# Side-chain substitutions in an antibody Fv designed against a cupin barrel protein

The target was a Cupin 2 conserved barrel domain protein: MKRVHRTDVKAEIVREPGAKETTHRKLIDTPDGADRFVLTEFEVSPNGSTPPHFHEWEHEIYVLEGSMGLVLPDQGRTEEVGPGEAIFIPRGEPHGFVTGPGQTCRFLVVAPCERPPVRNVFLSEDPYEYTQMPEYTSLLESK

The starting Fv, with its heavy chain (HC) and light chain (LC) each numbered sequentially, was: VH: QVQLVESGGGLVKPGGSLRLSCAASGFTFKWKRFTWIRQAPGQGLEWVSYIYAGNSFTYYADSVKGRFTISRDNAKNSLFLQMNSLRVEDTAVYYCARVLYYNIMDVWGQGTTVTVSS VL: DIQMTQSPSSLSASVGDRVTITCRASQSIIRDLNWYQQKPGKAPKLLIYAASSLESGVPSRFSGSGSGTDFTLTISSLQPEDFATYYCQQYYPITHLTFGQGTRLEIK

Here is the predicted structure of the unmutated complex.
């Protein structure tokens, strides 16, 4: 049996190209003997974002604290998500996360141990070009 | 009024080439994914090719791999299919379609006809 | 290289009948299957996505079921406007799409 407090797990910067102000803590992972699922805590700090991507596995997400924009490029919108919300993102659905200047979100992600590589919906020579997408800038849209 | 309009079909001899175009309007083109689907006379639908928002992610059916190239010009809101080394079995109506989550094709063009014959 | 086989290839039925159309994958596609309706001279129209989810604006007489290799589209009470050809479409892996050969539904 493993029991760990989140503060005893090192926060690491998310290394996905184009990710900003995003860290994760691998709470339960394969080195612990997990052979089907892993549990990771993510934090998107103020002015943070992740590029829109999709992958061959689903996300099961539970929001612990704060709020963020869930960017859904195929739907042309961003949804605000907050504490106590469970979110299912089907495999193959493009998604990203975004926070404003005073906004932080901390959430859990359950994922399978076997994870094929993610694919960026928008691939560019500039890894930050996605931040210009209307879904990422919607709070700054003209009326 | 989301719309896709194909063009560039015609009559071509075996071994020839054609370039199909698909003009998009009514939505933000550069952030969307697209596919080409064909339908031979009296036959079913056949997937041909798939392109993501960037030009570096393209996928092809085995029947066309190495002969067809899908591409896009985001500045012109246009999708293309370059068809080389055409065969009689490539004769079909060719549709472009927009692809969303679950890989659904929610918007289709009306199609353009390609005839490959001697 | 996943092949999709629809049954039957054609079907005749009367208004009010319950109709079932099946689609079989050559290997498991989990639930990665969509259903389309195509009327003559028109582009296909989405009916069902993710095996069982009804697209907005599609009548509730249409339903989908199945997982793995065997999938079914059902029309619970056939209407005159349901004359069409029906296609299943798989998307496993999410980079490749394949259609079944189609089922032509004729109304008597």
């Amino acid at each position: 049996m493993k029991r760990v407090h989140r503060t005893d797990v090192k926060a690491e910067i998310v290394r996905e190209p184009g990710a900003k102000e995003t860290t994760h803590r691998k709470l339960i992972d394969t080195p612990d003997g997990a052979d089907r699922f892993v549990l990771t805590e993510f934090e998107v700090s103020p002015n943070g974002s992740t590029p829109p991507h999709f992958h061959e596995w689903e996300h099961e997400i539970y929001v612990l604290e704060g709020s963020m924009g869930l960017v859904l490029p195929d739907q042309g919108r961003t949804e605000e998500v907050g504490p106590g919300e469970a979110i299912f993102i089907p495999r193959g659905e493009p998604h990203g996360f975004v926070t404003g200047p005073g906004q932080t979100c901390r959430f859990l992600v359950v994922a399978p141990c076997e994870r094929p590589p993610v694919r960026n919906v928008f691939l560019s020579e500039d890894p930050y070009e996605y931040t210009q997408m209307p879904e990422y800038t919607s709070l700054l849209e003209s009326k | 009024q989301v719309q896709l309009v194909e063009s560039g079909g015609g009559l071509v001899k075996p071994g020839g080439s054609l370039r199909l175009s698909c003009a998009a309007s009514g939505f933000t083109f550069k952030w969307k994914r697209f596919t080409w689907i064909r339908q031979a006379p009296g036959q079913g639908l056949e997937w041909v090719s798939y392109i993501y928002a960037g030009n570096s992610f393209t996928y092809y059916a085995d029947s066309v791999k190495g002969r067809f190239t899908i591409s896009r010009d985001n500045a012109k809101n246009s999708l293309f299919l370059q068809m080389n080394s055409l065969r009689v079995e490539d004769t079909a109506v060719y549709y472009c379609a927009r692809v969303l989550y679950y890989n659904i094709m929610d918007v289709w063009g009306q199609g353009t006809t390609v005839t490959v014959s001697s | 290289d996943i092949q999709m086989t629809q049954s039957p290839s054609s079907l005749s039925a009367s208004v009010g009948d319950r109709v079932t159309i099946t689609c079989r994958a050559s290997q498991s596609i989990i639930r990665d299957l969509n259903w389309y309706q195509q009327k003559p001279g028109k582009a296909p129209k989405l009916l069902i996505y993710a095996a069982s989810s009804l697209e907005s604006g599609v009548p509730s007489r249409f339903s989908g079921s199945g997982s793995g290799t065997d999938f079914t589209l059902t029309i619970s009470s056939l209407q005159p406007e349901d004359f069409a050809t029906y296609y299943c479409q798989q998307y496993y892996p999410i980079t490749h799409l394949t259609f079944g050969q189609g089922t032509r539904l004729e109304i008597k």

Every structure and every effect on binding described here was predicted by computation rather than measured.

## HC CDR1 and CDR2

The first round made HC Y52M, replacing a CDR2 tyrosine that lay against target Phe54. The variant scored below its parent, the starting design, and could not be placed reliably on the target. A flexible methionine was probably a poor stand-in for a flat ring beside another aromatic residue.

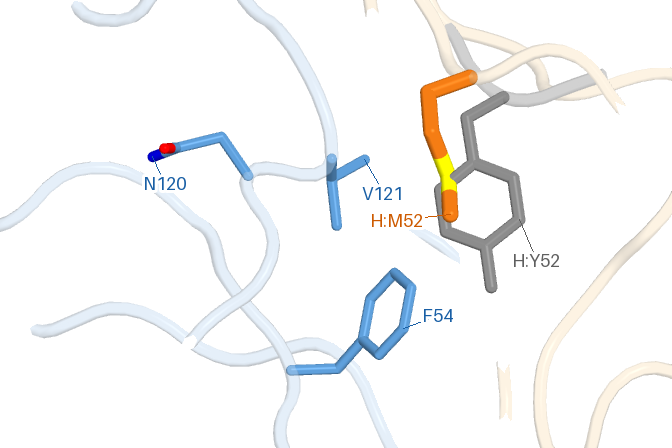
HC Y52M near target Phe54, Asn120 and Val121, with the old side chain in gray, the new one in orange and target residues in blue. These views use one predicted model apiece and draw its polar contacts as dashes; the discussion ignores those that don't recur across predictions.

In round 2, HC K32H changed the CDR1 lysine that hydrogen-bonded to the backbone of target Pro73. This was a poorer predicted binder than the parent. Its position on the target was uncertain, but histidine, shorter and mostly uncharged, may have lost the bond without offering enough in return.

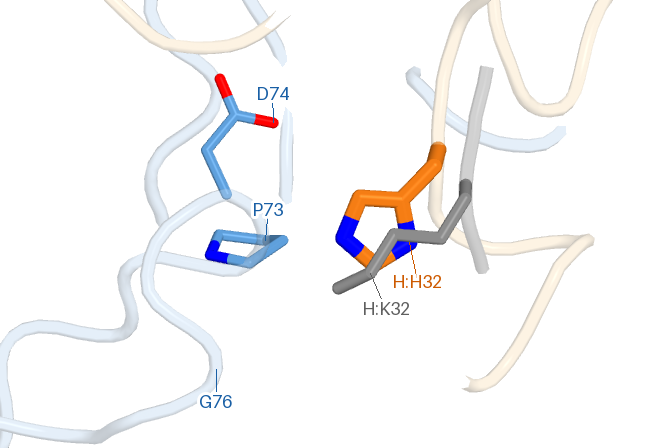
HC K32H beside target Pro73, Asp74 and Gly76.

## HC CDR3 and the surface around target Asp74

Round 3 combined HC R33P + HC Y102W. The CDR1 arginine had formed a salt bridge with target Asp74, and the CDR3 tyrosine had rested on target Pro90. The pair scored far below the parent and gave no dependable complex. Proline cannot form a salt bridge and tryptophan needs more room than tyrosine, so either could have been responsible.

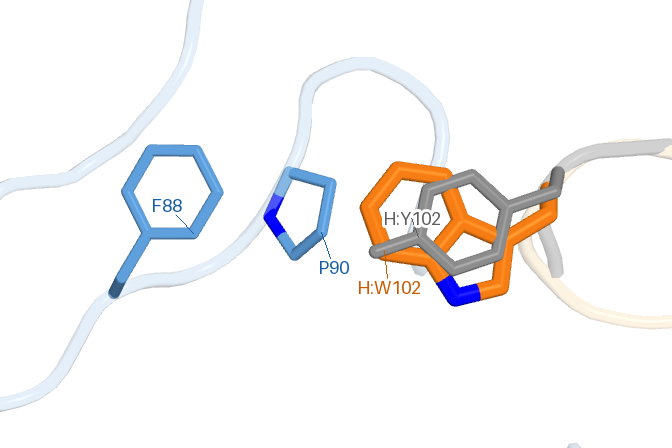
HC Y102W, superimposed on the parent's pose, with target Phe88 and Pro90.

Round 4 tested HC Y101S in CDR3, where the tyrosine lay across target Asp74, Gln75 and Glu93 and bonded to Asp74 through its own backbone. The variant was a better predicted binder and became the parent. HC Ser101 kept the backbone bond and added a hydrogen bond to target Glu93, suggesting that a small hydroxyl side chain suited this acidic patch better than a bulky ring. Elsewhere, HC Arg33 and HC Tyr52 gained bonds to the backbone of target Gly92, and HC Lys32 settled against target Asp74. HC Lys30 lost its salt bridge with target Glu129, and HC Ala53 its packing against target Phe122.

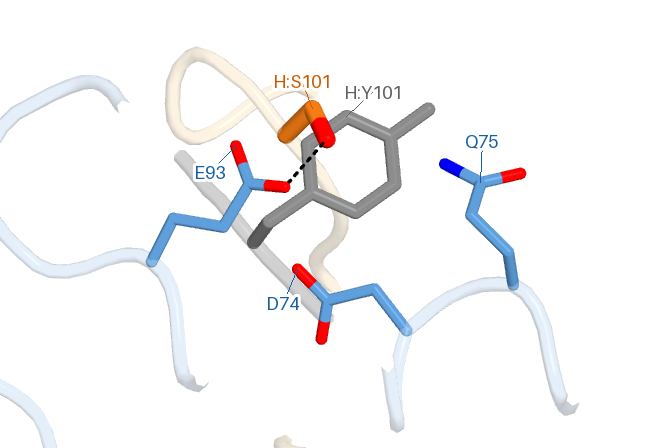
HC Y101S among target Asp74, Gln75 and Glu93.

## HC CDR2 and the surface around target Phe54

Round 5 introduced HC K32N + HC Y52R. In the parent, the lysine engaged target Pro73 and Asp74, while the tyrosine touched target Phe54 and Pro94 and bonded to the Gly92 backbone. The result was a much poorer predicted binder with no well-defined placement. A positive charge was plausibly unwelcome on the largely nonpolar patch, although the asparagine may also have contributed.

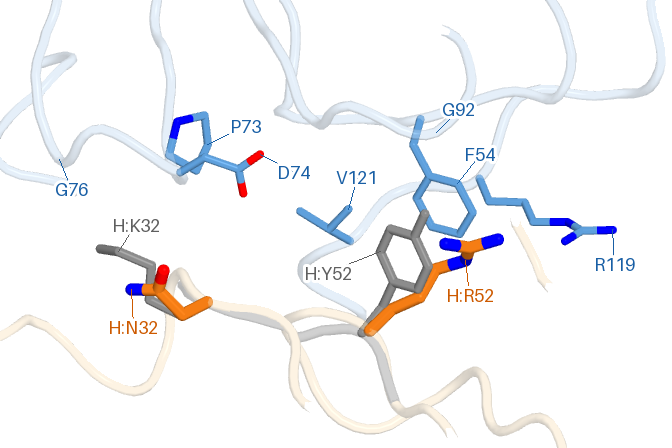
HC K32N + HC Y52R overlaid on the parent's pose, with target residues including Phe54, Pro73, Asp74 and Gly92.

HC Y52T + HC F57G, in round 6, replaced the same tyrosine together with a CDR2 phenylalanine that lay against target Phe54 and Arg119. This variant scored far below the parent, and its contacts could not be assigned with confidence. Removing both rings presumably left target Phe54 without much of its cover.

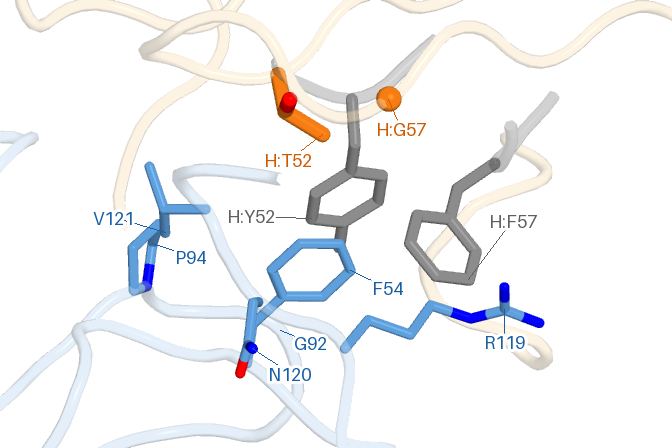
HC Y52T + HC F57G near target residues including Phe54, Gly92, Pro94 and Arg119.

Round 7 paired HC Y59N + HC Y102H. The first tyrosine, in CDR2, had hydrogen-bonded to target Arg119, and the second had covered target Phe88 and Pro90. The design scored below the parent. HC Asn59 found no consistent partner, HC His102 only grazed target Pro90, and the Fv shifted. HC Trp31 moved from target Phe122 and Met133 to Gly76 and Leu139, while the bond from HC Lys32 passed from the backbone of target Pro73 to that of Asp74. Both replacements seemed too short to maintain the old contacts, but their separate costs were unknown.

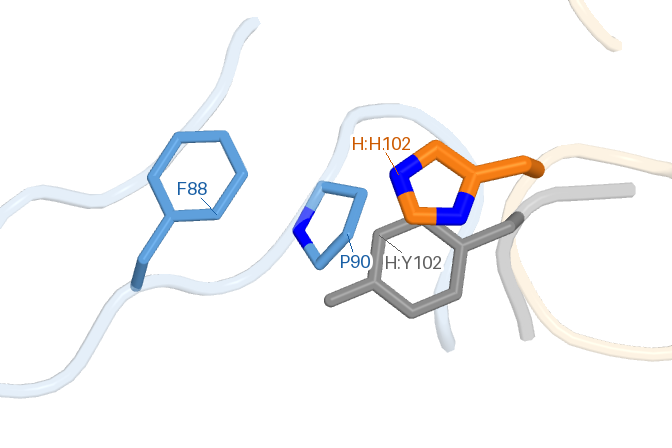
HC Y102H next to target Phe88 and Pro90.

## The HC loops over target residues 73–76 and 92–94

In round 8, HC K32Q + HC S101Y altered the lysine touching target Pro73 and Asp74 and the serine bonded to target Asp74 and Glu93. It was a much poorer predicted binder than the parent and lacked a reliable pose. Restoring the tyrosine undid the gain of round 4. However, the starting design had docked with that tyrosine and differed only at HC position 32, so glutamine probably did harm of its own.

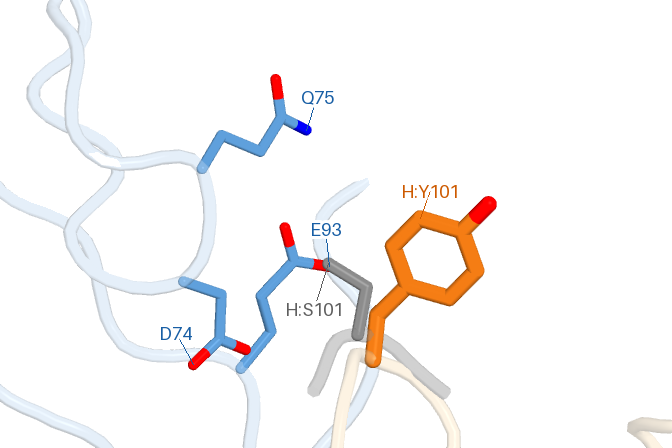
HC S101Y with target Asp74, Gln75 and Glu93.

Round 9 made HC K32F alone, again at the lysine that bonded to the target Pro73 backbone and leaned on Asp74. The variant scored above the parent and replaced it, carrying HC Y101S forward. HC Phe32 lay against target Asp74 and Gly76, and LC Ile94 gained contact with target His55. A broad nonpolar ring over the exposed backbone around a glycine apparently made up for the lost bond, as the smaller, more polar histidine, asparagine and glutamine may have been unable to do.

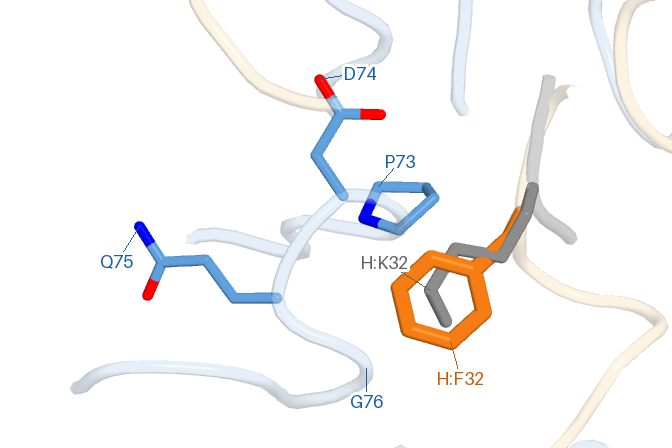
HC K32F alongside target Pro73, Asp74, Gln75 and Gly76.

Round 10 examined HC Y52T by itself, at the tyrosine that contacted target Phe54, Pro94 and the Gly92 backbone. The design fell far below the parent in score, and no trustworthy complex emerged. Threonine retained a hydroxyl but probably lacked both the reach to use it and the surface of the ring. In this parent, the substitution was damaging even with HC Phe57 intact.

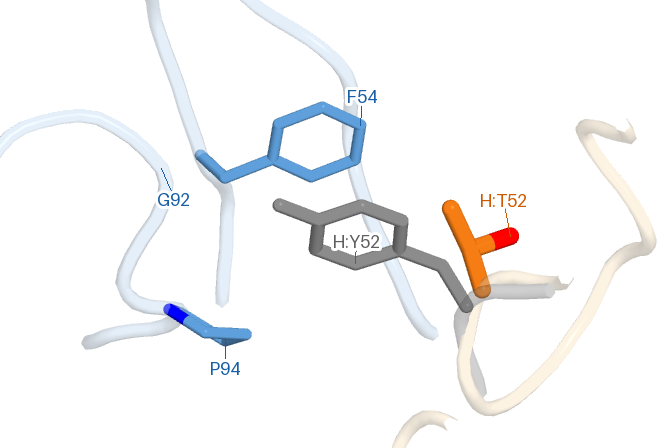
HC Y52T placed on the parent's pose, with target Phe54, Gly92 and Pro94.

## The LC and target Arg91

LC D32N, in round 11, changed the CDR1 aspartate that formed a salt bridge with target Arg91. A much poorer predicted binder resulted, with no settled orientation on the target. Because asparagine is nearly the same size and shape as aspartate, the likely cause was the loss of negative charge with no added packing to offset it.

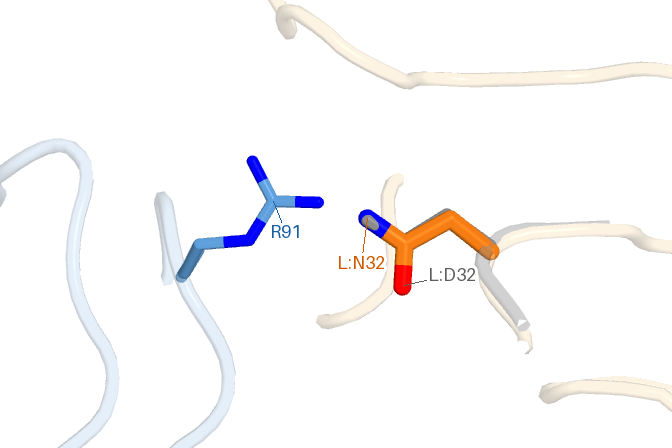
LC D32N superimposed on the parent's pose beside target Arg91.

Round 12 made LC Y92R in CDR3, where the tyrosine lay along target Arg91 and also bonded to it through its own backbone. The variant scored far below the parent. No dependable contacts were obtained, but repulsion between neighbouring arginines, added to the loss of the ring, was a reasonable explanation.

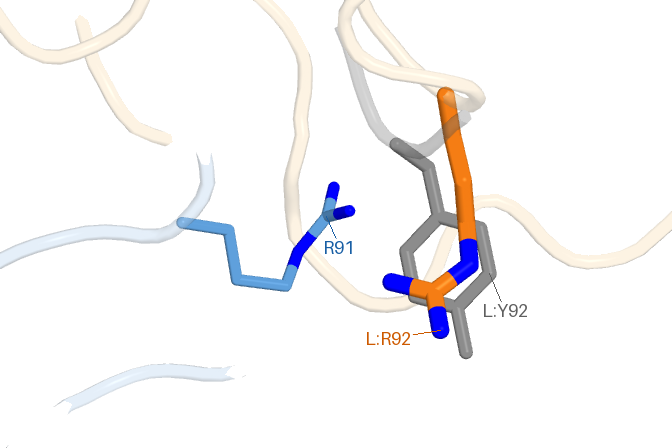
LC Y92R next to target Arg91.

## The base of HC CDR3 and the CDR2 turn

In round 13, HC V99S replaced a CDR3 valine that only brushed target Asp74. The design was a much poorer predicted binder and could not be positioned with confidence. That marginal contact did not explain the result; the valine may instead have supported the shape of the loop.

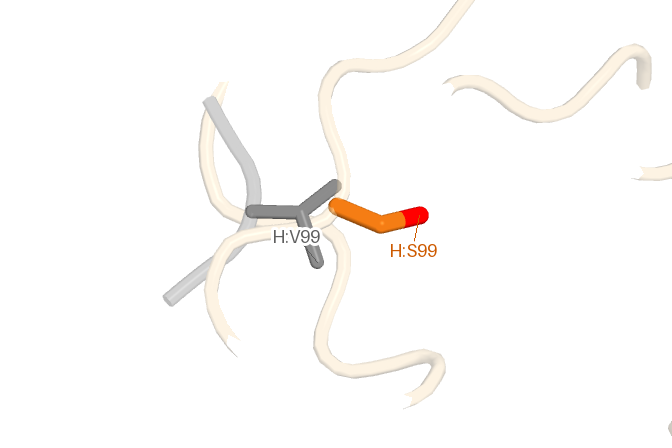
HC V99S, with no target residue near enough to be drawn.

Round 14 tested HC A53T at a CDR2 alanine that, in the current parent, touched target Phe122. It scored far below the parent, leaving the binding geometry unresolved. Threonine branches next to the backbone and carries a hydroxyl, and either feature could have fitted badly at a close nonpolar contact.

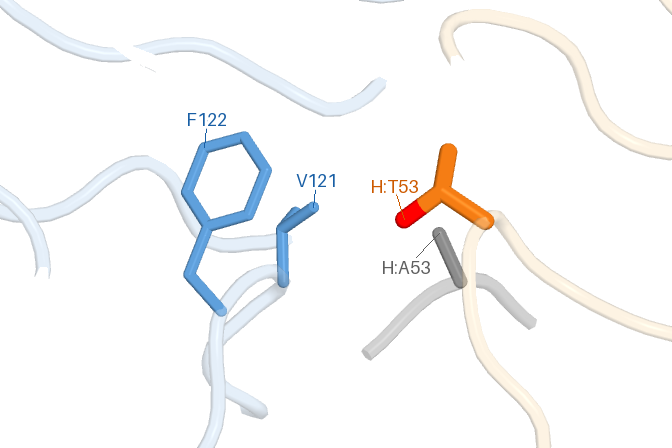
HC A53T near target Val121 and Phe122.

Round 15 combined HC A53P + HC L100G, changing that same alanine on target Phe122 and a CDR3 leucine that rested on target Asp74. This was a better predicted binder, and both substitutions passed into the new parent. HC Pro53 lay against target Val121 and Phe122, whereas HC Gly100 hardly reached target Asp74. HC Tyr52 gained packing against target Gly92, the HC Tyr102 backbone bonded to target Glu93, and HC Asn103 bonded to the backbone of target Arg91. HC Ser101 lost its backbone bond to target Asp74. Proline may have supplied a compact, rigid nonpolar surface while glycine let CDR3 resettle, but neither was tested alone.

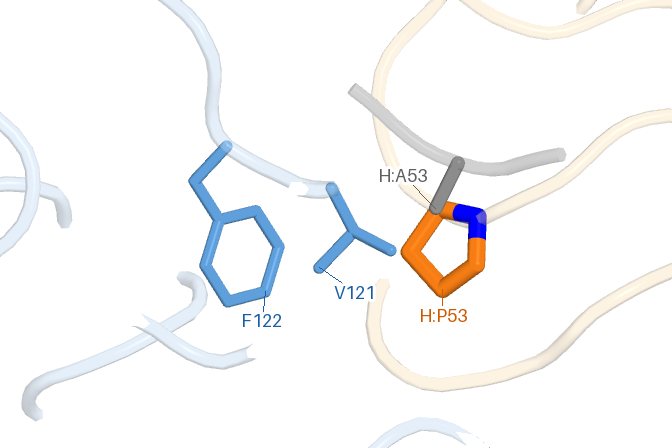
HC A53P with target Val121 and Phe122.

## HC CDR2 and the CDR1 loops of both chains

Round 16 made HC Y52D + HC P53A, at the tyrosine covering target Phe54, Gly92 and Pro94 and the proline against target Val121 and Phe122. The variant scored far below the parent and yielded no reliable complex. Alanine had been tolerated in earlier parents, so the likelier cause was aspartate, a short charged group in place of a ring, although the two effects were not separated.

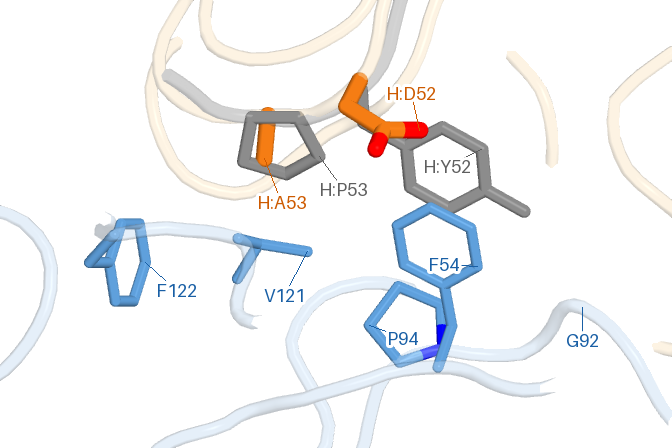
HC Y52D + HC P53A overlaid on the parent's pose, with target Phe54, Gly92, Pro94, Val121 and Phe122.

In round 17, HC F32G + LC D32Y replaced the phenylalanine lying on target Asp74 and the aspartate paired with target Arg91. The design was a poorer predicted binder than the parent. HC Gly32 made no persistent contact, and HC Tyr52 lost its packing against target Gly92. LC Tyr32 lay against target Arg91, to which LC Tyr92 gained a backbone hydrogen bond. A defined pose thus survived without the salt bridge, perhaps because tyrosine offered packing that asparagine had not. The decline could have come from either substitution.

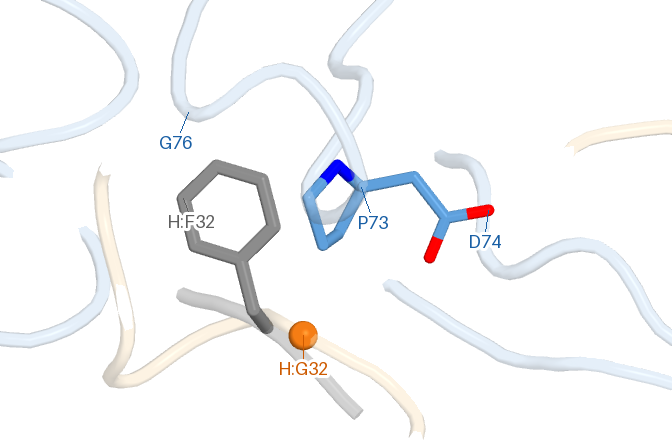
HC F32G beside target Pro73, Asp74 and Gly76.

## The interface as a whole

The best design came from round 15 and carried HC K32F + HC A53P + HC L100G + HC Y101S. It was a far better predicted binder than the starting Fv, with a confidently modelled interface.

Its sequence was: VH: QVQLVESGGGLVKPGGSLRLSCAASGFTFKWFRFTWIRQAPGQGLEWVSYIYPGNSFTYYADSVKGRFTISRDNAKNSLFLQMNSLRVEDTAVYYCARVGSYNIMDVWGQGTTVTVSS VL: DIQMTQSPSSLSASVGDRVTITCRASQSIIRDLNWYQQKPGKAPKLLIYAASSLESGVPSRFSGSGSGTDFTLTISSLQPEDFATYYCQQYYPITHLTFGQGTRLEIK

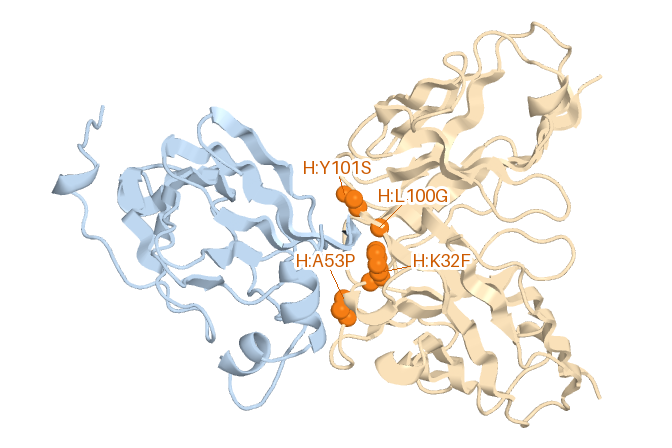
The whole final complex, with the target in pale blue, the Fv in pale orange and side chains that differ from the start as orange spheres.

The predictions favored aromatic cover for target Phe54, supplied by HC Tyr52 and HC Phe57. HC Tyr52 also engaged target Gly92 and Pro94, and every variant lacking it scored below its parent. Target Arg91 was best served by an acid at LC position 32 and a ring at LC position 92. Around target Asp74 and Glu93, the preferred arrangement was a nonpolar ring at HC position 32, a salt-bridging arginine at HC position 33 and a small hydrogen-bond donor at HC position 101, with HC Tyr102 covering target Phe88 and Pro90. HC Pro53 and HC Gly100 were favored as a pair. HC Trp31, which ended against target Gly76, Glu135, Ser138 and Leu139, and LC Ile94, against target residues 54–56, Arg91 and Gly92, also made broad contacts but were never varied.

The predictions argued against methionine, threonine or a charged residue at HC position 52, histidine or an amide at HC position 32, threonine at HC position 53 and serine in place of HC Val99, although the evidence on the charged residues and amides came from paired substitutions. Beside target Arg91, they favored avoiding both a neutral amide in place of the acid and a second positive charge.